# Minibinder design review: CGI121

The target is the EKC/KEOPS complex subunit CGI121 from Leotiomycetes.

Target sequence: MALLQTVQLEHLPQSHSIHIALYRNLQNAAFLQQQLLEGNTDYEYALIDASVIVSKIHALAAVYRAVNDLLANRLRSRNVHSEIVFSLSPNNNISESFRRFGIQPTTTSLLLIKVSTPTSETSPSDLSSRLSTQIQGDAVPFTDEEIGTMTDLGRVRKIYKLNVPGGGGKKKDGNTAEERREMEMLILGAMALRGATN

Starting binder: EKEKEYYENIKNIFRLLVAYTDYSEEEALDEFLSKSLKLFEKRGKDKKVSVYIKKFKEAMKRGDNEEAFKILIKIVELYINQ

Here is the predicted structure of the unmutated complex.
Amino acid sequence: MALLQTVQLEHLPQSHSIHIALYRNLQNAAFLQQQLLEGNTDYEYALIDASVIVSKIHALAAVYRAVNDLLANRLRSRNVHSEIVFSLSPNNNISESFRRFGIQPTTTSLLLIKVSTPTSETSPSDLSSRLSTQIQGDAVPFTDEEIGTMTDLGRVRKIYKLNVPGGGGKKKDGNTAEERREMEMLILGAMALRGATN
Amino acid sequence: EKEKEYYENIKNIFRLLVAYTDYSEEEALDEFLSKSLKLFEKRGKDKKVSVYIKKFKEAMKRGDNEEAFKILIKIVELYINQ
Repeated sequence: MALLQTVQLEHLPQSHSIHIALYRNLQNAAFLQQQLLEGNTDYEYALIDASVIVSKIHALAAVYRAVNDLLANRLRSRNVHSEIVFSLSPNNNISESFRRFGIQPTTTSLLLIKVSTPTSETSPSDLSSRLSTQIQGDAVPFTDEEIGTMTDLGRVRKIYKLNVPGGGGKKKDGNTAEERREMEMLILGAMALRGATN
Repeated sequence: EKEKEYYENIKNIFRLLVAYTDYSEEEALDEFLSKSLKLFEKRGKDKKVSVYIKKFKEAMKRGDNEEAFKILIKIVELYINQ
């Protein structure tokens, strides 16, 4: 059931590998959220509502920051996985990050991220087996195309405050390659400049 | 130290852009700086910030991306130290 992608990010050590899975038609979001709230270490993942993700780079930028903060001993949240959720945020409010980006009982599109570390090693095959029993949803490739079918553009624009002054004068579907590229860059800027622009 | 953190995050964004898009390094930098300016323009009421936004625009106009980057970091410092 799981379609895991293992990513090695430039300038991060090989001991810190990133495993990513993407799901649609998620059926057990409430159960998964409850496992995180209870601190169940069998479910220690970044569980992100994919409807607020616009691209692979959007997600990977949050991962990059969270892993760097882990390695530099400057996590502001409980662990590297919660730090990924926080790192999606344009502001410094950690609780708001989970409300905006974290799994909700209503989540139907799920982005799941697991970081392997020297003290918490996870083989891709073992992780894939666990996810097959833990996640009730349709695994799909982690691609910009699949993500694009999940994205709630209105929600994203509100979260990152991307509405142009005097907006609403032009009718575009908001899905052209040019529009997607601009939105992605504005989001990346807001994430990188967290706390300075919002 | 916070300045160093912002610099690291921005560098990692460029690494991702070069690796996962058809942007050249120069195009990624120019686009990132241009879009970052739009984010700050909504907050241009602070007189100190407005001066640096103007300097940022001038550097971008003449294609001096290295100077524009230094000015961006300065703007961030001003917001953090408020």

All structures and binding outcomes here are computed from models of the binder with its target, and none is measured.

## 1. Y23F

The binder's Tyr23, in the loop after helix 1, rests against target Met185. The variant ranks far lower than the starting design. Phe23 keeps that contact and adds target Arg181, but the binder's Phe32 and Leu39 lose their packing on target Ala192 and Leu186, respectively. Removing the hydroxyl may shift how helix 2 sits, though the local contacts do not explain so large a drop.

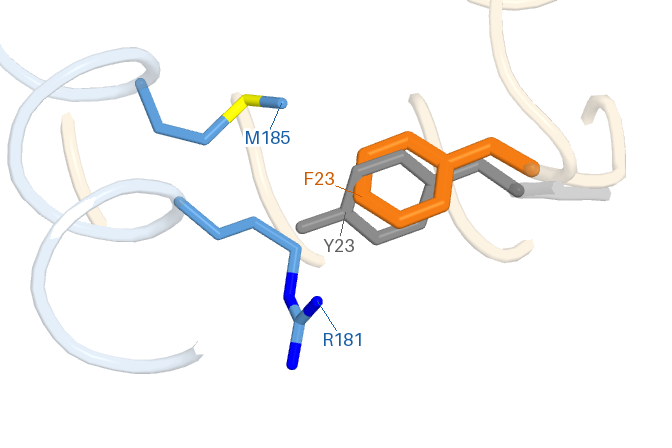
Y23F beside target Arg181 and Met185, with the old side chain gray, the new one orange and target residues blue. Here and below, any dashes link polar atoms that lie close in one sampled model; a bond that most other predictions lack is treated as absent in the text.

## 2. F32Y + R43E

Phe32, on binder helix 2, covers target Met185, Gly189 and Ala192, while the loop residue Arg43 hydrogen-bonds to the backbone of target Thr197 and Asn198. This pair ranks far lower than the start, and the complex cannot be modeled with confidence. A hydroxyl on a nonpolar patch could be costly, as could an acid near the target's terminal carboxylate.

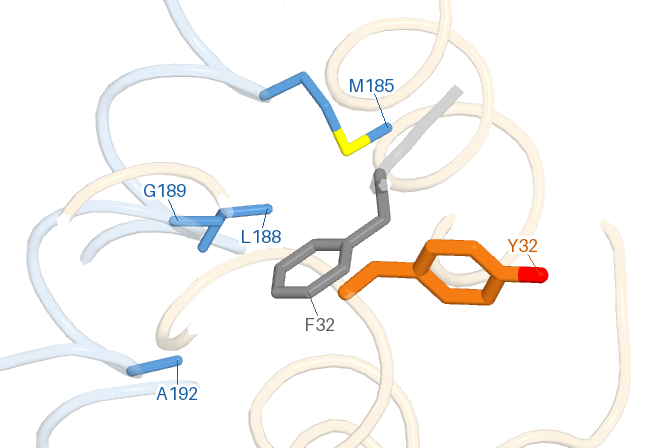
F32Y laid onto the earlier design's pose, with target Met185, Leu188, Gly189 and Ala192.

## 3. K35D + L39F

On binder helix 2, Lys35 lies along target Glu182, Met185 and Leu186, and Leu39 fits against target Leu186, Gly189, Ala190 and Thr197. The variant ranks far lower, with no reliable binding pose. Aspartate may repel Glu182, and phenylalanine may be too bulky for the leucine's place. Either could account for the loss.

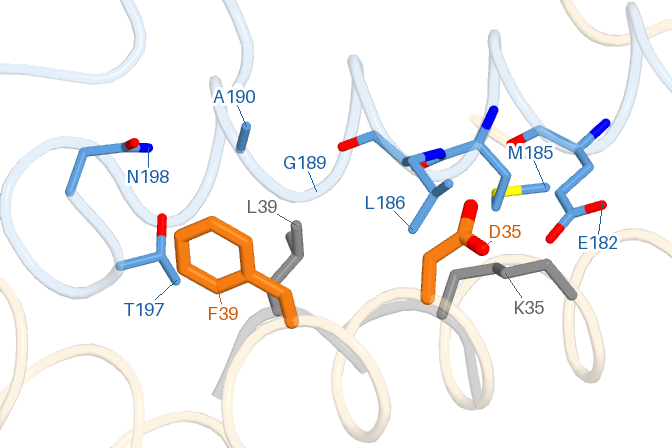
K35D + L39F laid onto the earlier pose, with target residues including Glu182, Leu186, Gly189 and Ala190.

## 4. R43F + Y79I

The binder's Arg43 holds the target's last residues, Thr197 and Asn198, and Tyr79 on helix 4 touches target Ala196. Replacing both leaves the ranking about unchanged, so the starting design stays. Phe43 packs on Thr197 without the hydrogen bonds, while Ile79 and the neighboring Ile80 meet Ala196. Nonpolar packing may make up for the lost bonds.

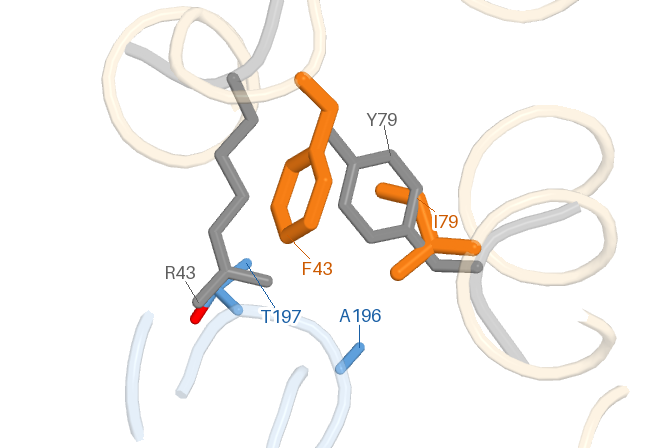
R43F + Y79I near target Ala196 and Thr197, with the old binder laid onto the new pose.

## 5. E31D

Glu31, on binder helix 2, leans on target Met185. The variant ranks about level with the start and is not kept. Asp31 preserves both the contact and the negative charge, which suggests that side-chain length matters little here.

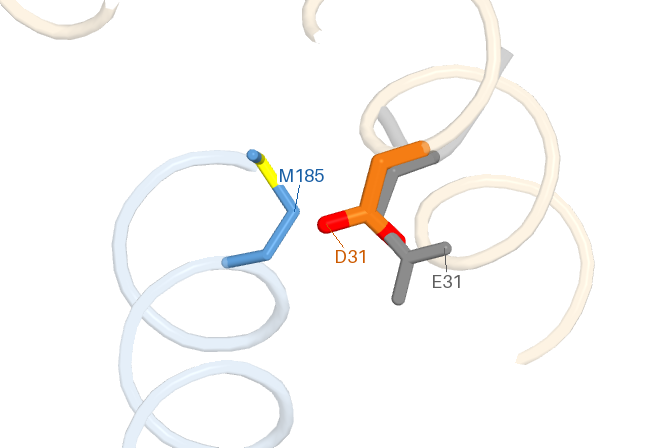
E31D next to target Met185.

## 6. L17V + L39Q

Leu17 on binder helix 1 touches target Met185, and Leu39 on helix 2 sits against the target's Leu186, Gly189, Ala190 and Thr197. Together the substitutions rank far lower. Val17 keeps Met185 and adds target Ile57, but Gln39 only grazes its surroundings. A polar amide on this largely nonpolar surface is a plausible cause, although valine, which is less suited to helices, may share the blame.

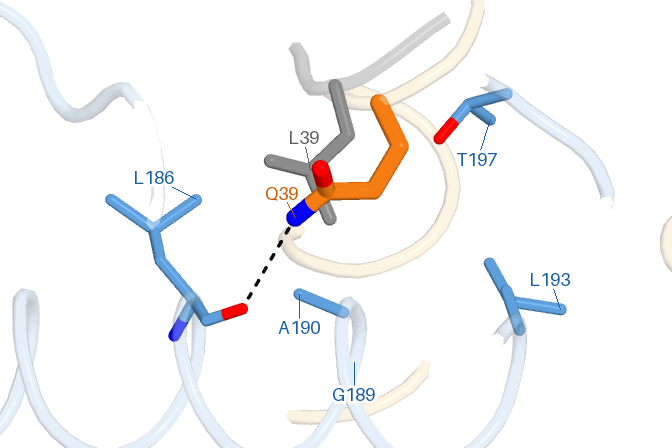
L39Q among target Leu186, Gly189, Ala190, Leu193 and Thr197.

## 7. R15E + R43K

Arg15 on binder helix 1 hydrogen-bonds to target His11 and packs on it and on Tyr64. The binder's Arg43 bonds to the backbone of target Thr197 and Asn198. This variant ranks lower than the start. Glu15 forms a hydrogen bond to Tyr64 but gives up the packing, and Lys43 holds only Thr197. Both shorter side chains cover less of the target, which may explain the decline.

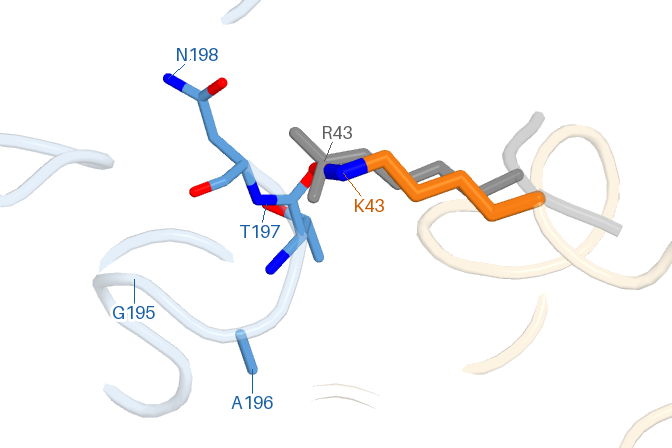
R43K beside the target's tail, Gly195 to Asn198.

## 8. Y23F + Y79K

The binder's Tyr23 packs on target Met185, and its Tyr79 on target Ala196. The variant ranks far higher and becomes the best design so far, carrying both substitutions forward.

Phe23 only brushes target Arg181 and Met185, and Lys79 keeps the Ala196 contact. Elsewhere, binder Arg43 gains a hydrogen bond to the backbone of target Lys161, and binder Leu72 reaches target Leu193. Since Y23F alone ranks far lower, Y79K makes the difference when Phe23 is present, though it is never tested by itself. Lysine may suit this spot because its hydrocarbon stem can pack while its positive tip lies near the target's negatively charged C-terminus.

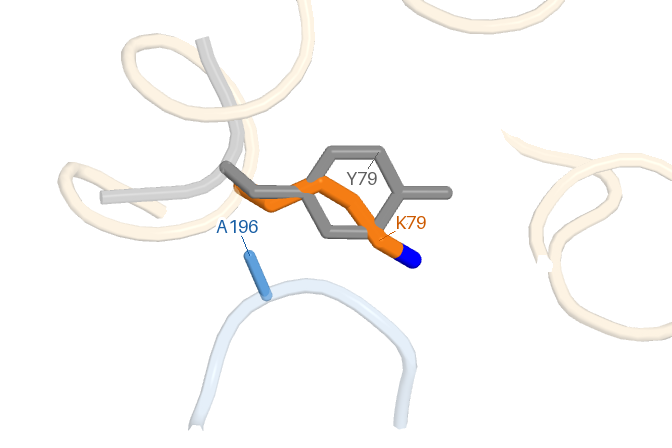
Y79K next to target Ala196.

## 9. I13L

Ile13, midway along binder helix 1, packs on target Leu188. With leucine there, the design ranks higher and takes over as the best so far. Leu13 keeps the same partner, while the binder's Ala19, Tyr20 and Phe23 now pack on target Glu10, Leu9 and Met185, respectively. Some packing is lost, including binder Tyr20 on target Ile57. Leucine favors helices more than isoleucine does, and may seat helix 1 better without adding bulk.

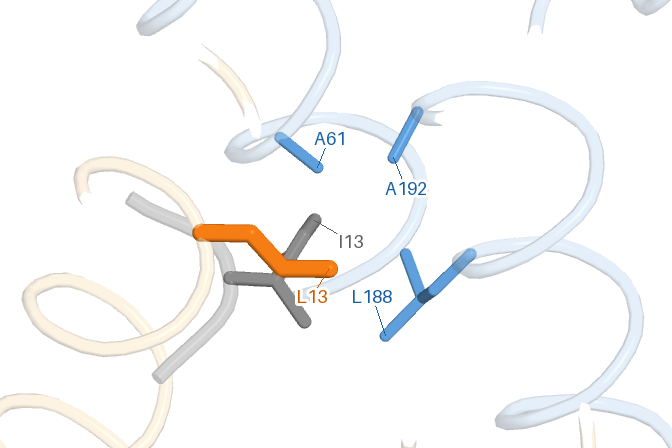
I13L with target Ala61, Leu188 and Ala192.

## 10. E31K

In the best design so far, the binder's Glu31 makes only glancing contact with target Met185. Reversing its charge sends the variant far lower in the ranking. Lys31 is just as peripheral, although binder Phe23 loses its packing on Met185. Direct contacts explain little. Because aspartate is tolerated earlier, charge may be what counts, perhaps through repulsion from the binder's own Lys35, a helical turn away.

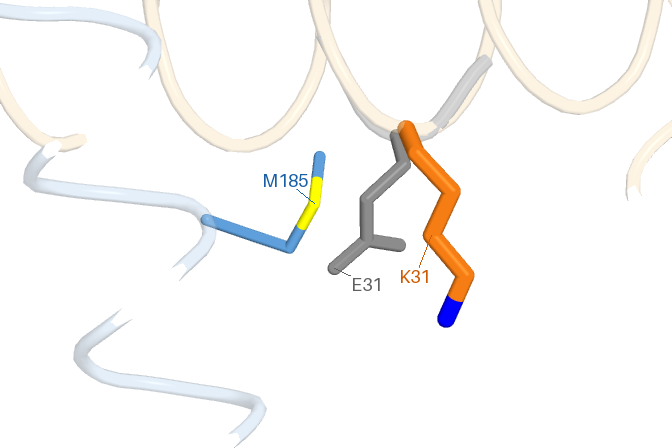
E31K beside target Met185.

## 11. F40L

Phe40, at the end of binder helix 2, packs on target Leu193 and Thr197. The variant ranks about the same as the best design so far and is not adopted. Leu40 keeps only Thr197, while binder Phe32 regains target Ala192. A smaller nonpolar side chain appears to be enough.

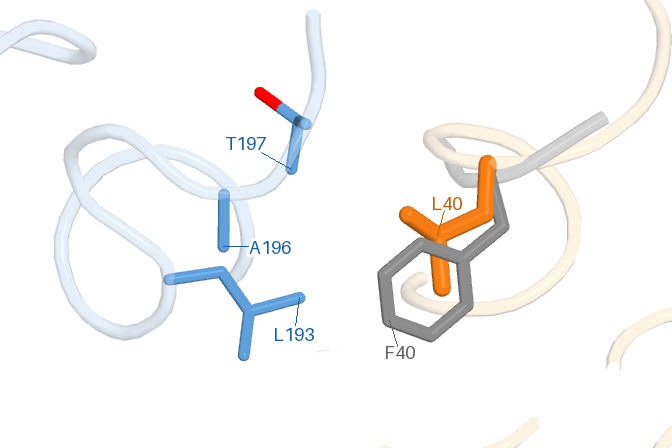
F40L with target Leu193, Ala196 and Thr197.

## 12. F23M + K35E

The binder's Phe23 rests on target Met185. Its Lys35 forms a salt bridge with target Glu182 and lies across Met185 and Leu186. The combination ranks far lower. Met23 hardly reaches target Arg181, and Glu35 keeps the nonpolar contacts but puts a negative charge beside Glu182. Repulsion is a likely contributor, consistent with variant 3, although neither variant isolates position 35.

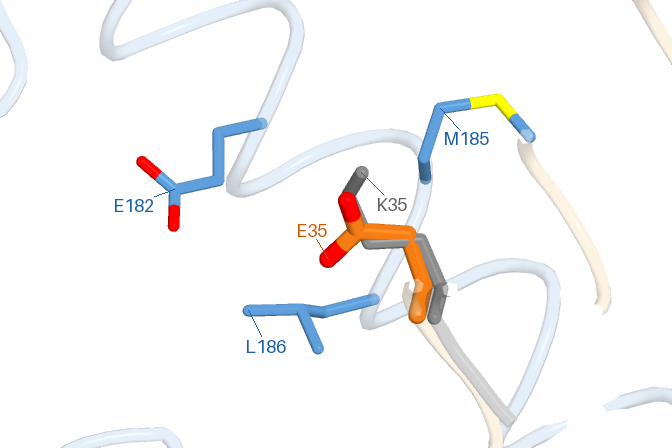
K35E facing target Glu182, Met185 and Leu186.

## 13. L72Y

Leu72, on binder helix 4, just skims target Leu193. Tyrosine here ranks far lower than the best design so far. Tyr72 does pack on Leu193, but binder Phe32 loses that residue and moves onto target Met185 and Leu188. The larger side chain seems to win its contact by displacing a neighbor.

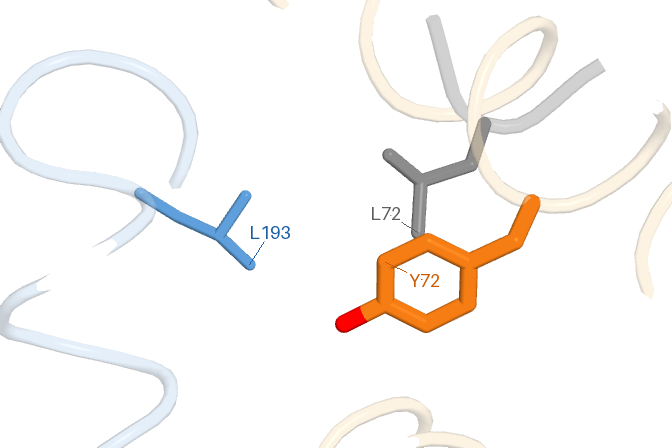
L72Y next to target Leu193.

## 14. L13R

The binder's Leu13 sits against target Leu188. This substitution ranks far lower, and no dependable pose emerges. Arginine probably brings too much length and an unpaired charge into a nonpolar site, close to the target's own Arg65.

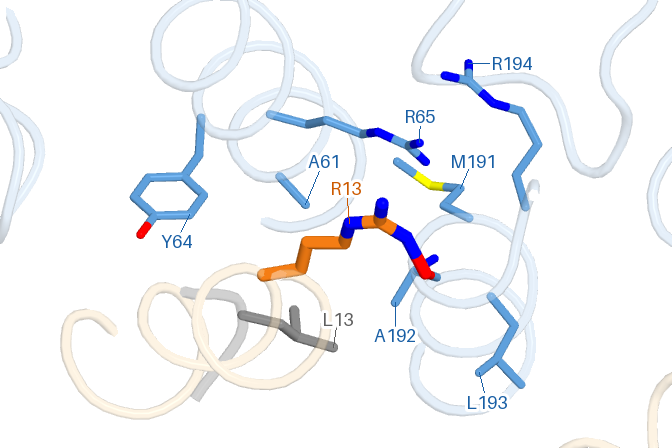
L13R with target residues including Ala61, Tyr64, Arg65 and Ala192.

## 15. L13F + L16I

On binder helix 1, Leu13 contacts target Leu188, and Leu16 nestles among target Ile57, Leu60, Ala61 and Tyr64. The variant ranks far lower. Phe13 adds target Ala192, while Ile16 loses Tyr64. The ring may crowd the interface, or isoleucine's branching near the backbone may spoil the fit, and the two effects cannot be separated.

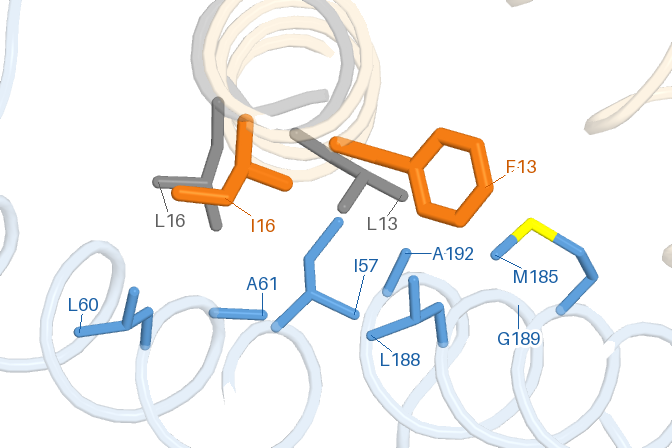
L13F + L16I with target residues including Ile57, Leu60, Ala61, Leu188 and Ala192.

## 16. L72F

The binder's Leu72 lies at the fringe of target Leu193. Phenylalanine in its place ranks far lower. Phe72 packs on Leu193, but binder Phe32 again loses that contact, and the binder's Lys35 and Lys38 come away from target Leu186. With tyrosine faring similarly, ring bulk is a likelier problem than the hydroxyl.

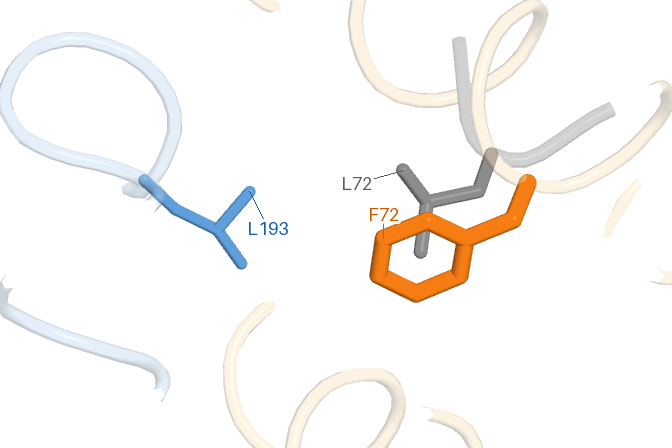
L72F beside target Leu193.

## The best design and what the target wants

The best design overall is variant 9, which carries I13L + Y23F + Y79K. It ranks far higher than the start, and its interface is predicted with confidence.

Final binder: EKEKEYYENIKNLFRLLVAYTDFSEEEALDEFLSKSLKLFEKRGKDKKVSVYIKKFKEAMKRGDNEEAFKILIKIVELKINQ

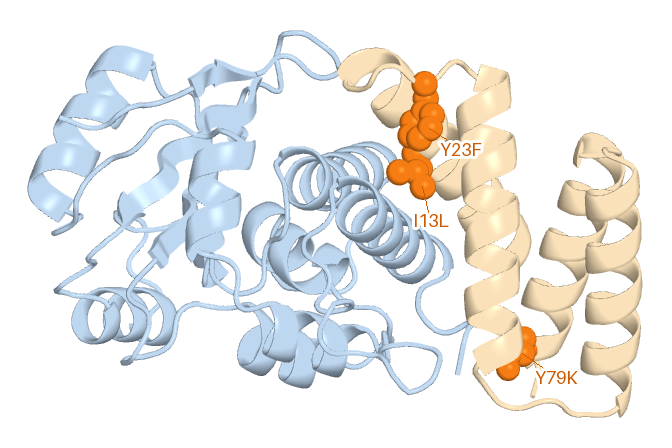
The final complex, with the target pale blue, the binder pale orange and the side chains that differ from the start as orange spheres.

The predictions favor a nonpolar center of closely fitting side chains. On binder helix 1, Leu13 meets target Leu188, Leu16 covers Ile57, Leu60, Ala61 and Tyr64, and Leu17 meets Met185. On helix 2, Phe32 and Leu39 lie against the target helix from Leu186 to Leu193. Of these, only Leu13 is tested singly, so the others are supported by their contacts and by paired substitutions. Binder position 40 accepts phenylalanine or leucine.

Around this center, the models favor complementary charges. The binder's Lys35 and Lys38 pair with target Glu182, while its Glu5 and Glu8, both untested, pair with target Arg74. Binder position 31 appears to prefer an acid. At the target's tail, lysine is favored at binder position 79 alongside Phe23, and in the final model it packs on Ala196 and hydrogen-bonds to the backbone of Asn198.

The predictions argue against arginine at binder position 13, lysine at 31, aromatic rings at 72, and Y23F without Y79K. Less certainly, they discourage acids at 35, polar or bulkier residues at 32 and 39, and L13F + L16I. An added contact is no guarantee of stronger predicted binding, especially when it displaces packing nearby.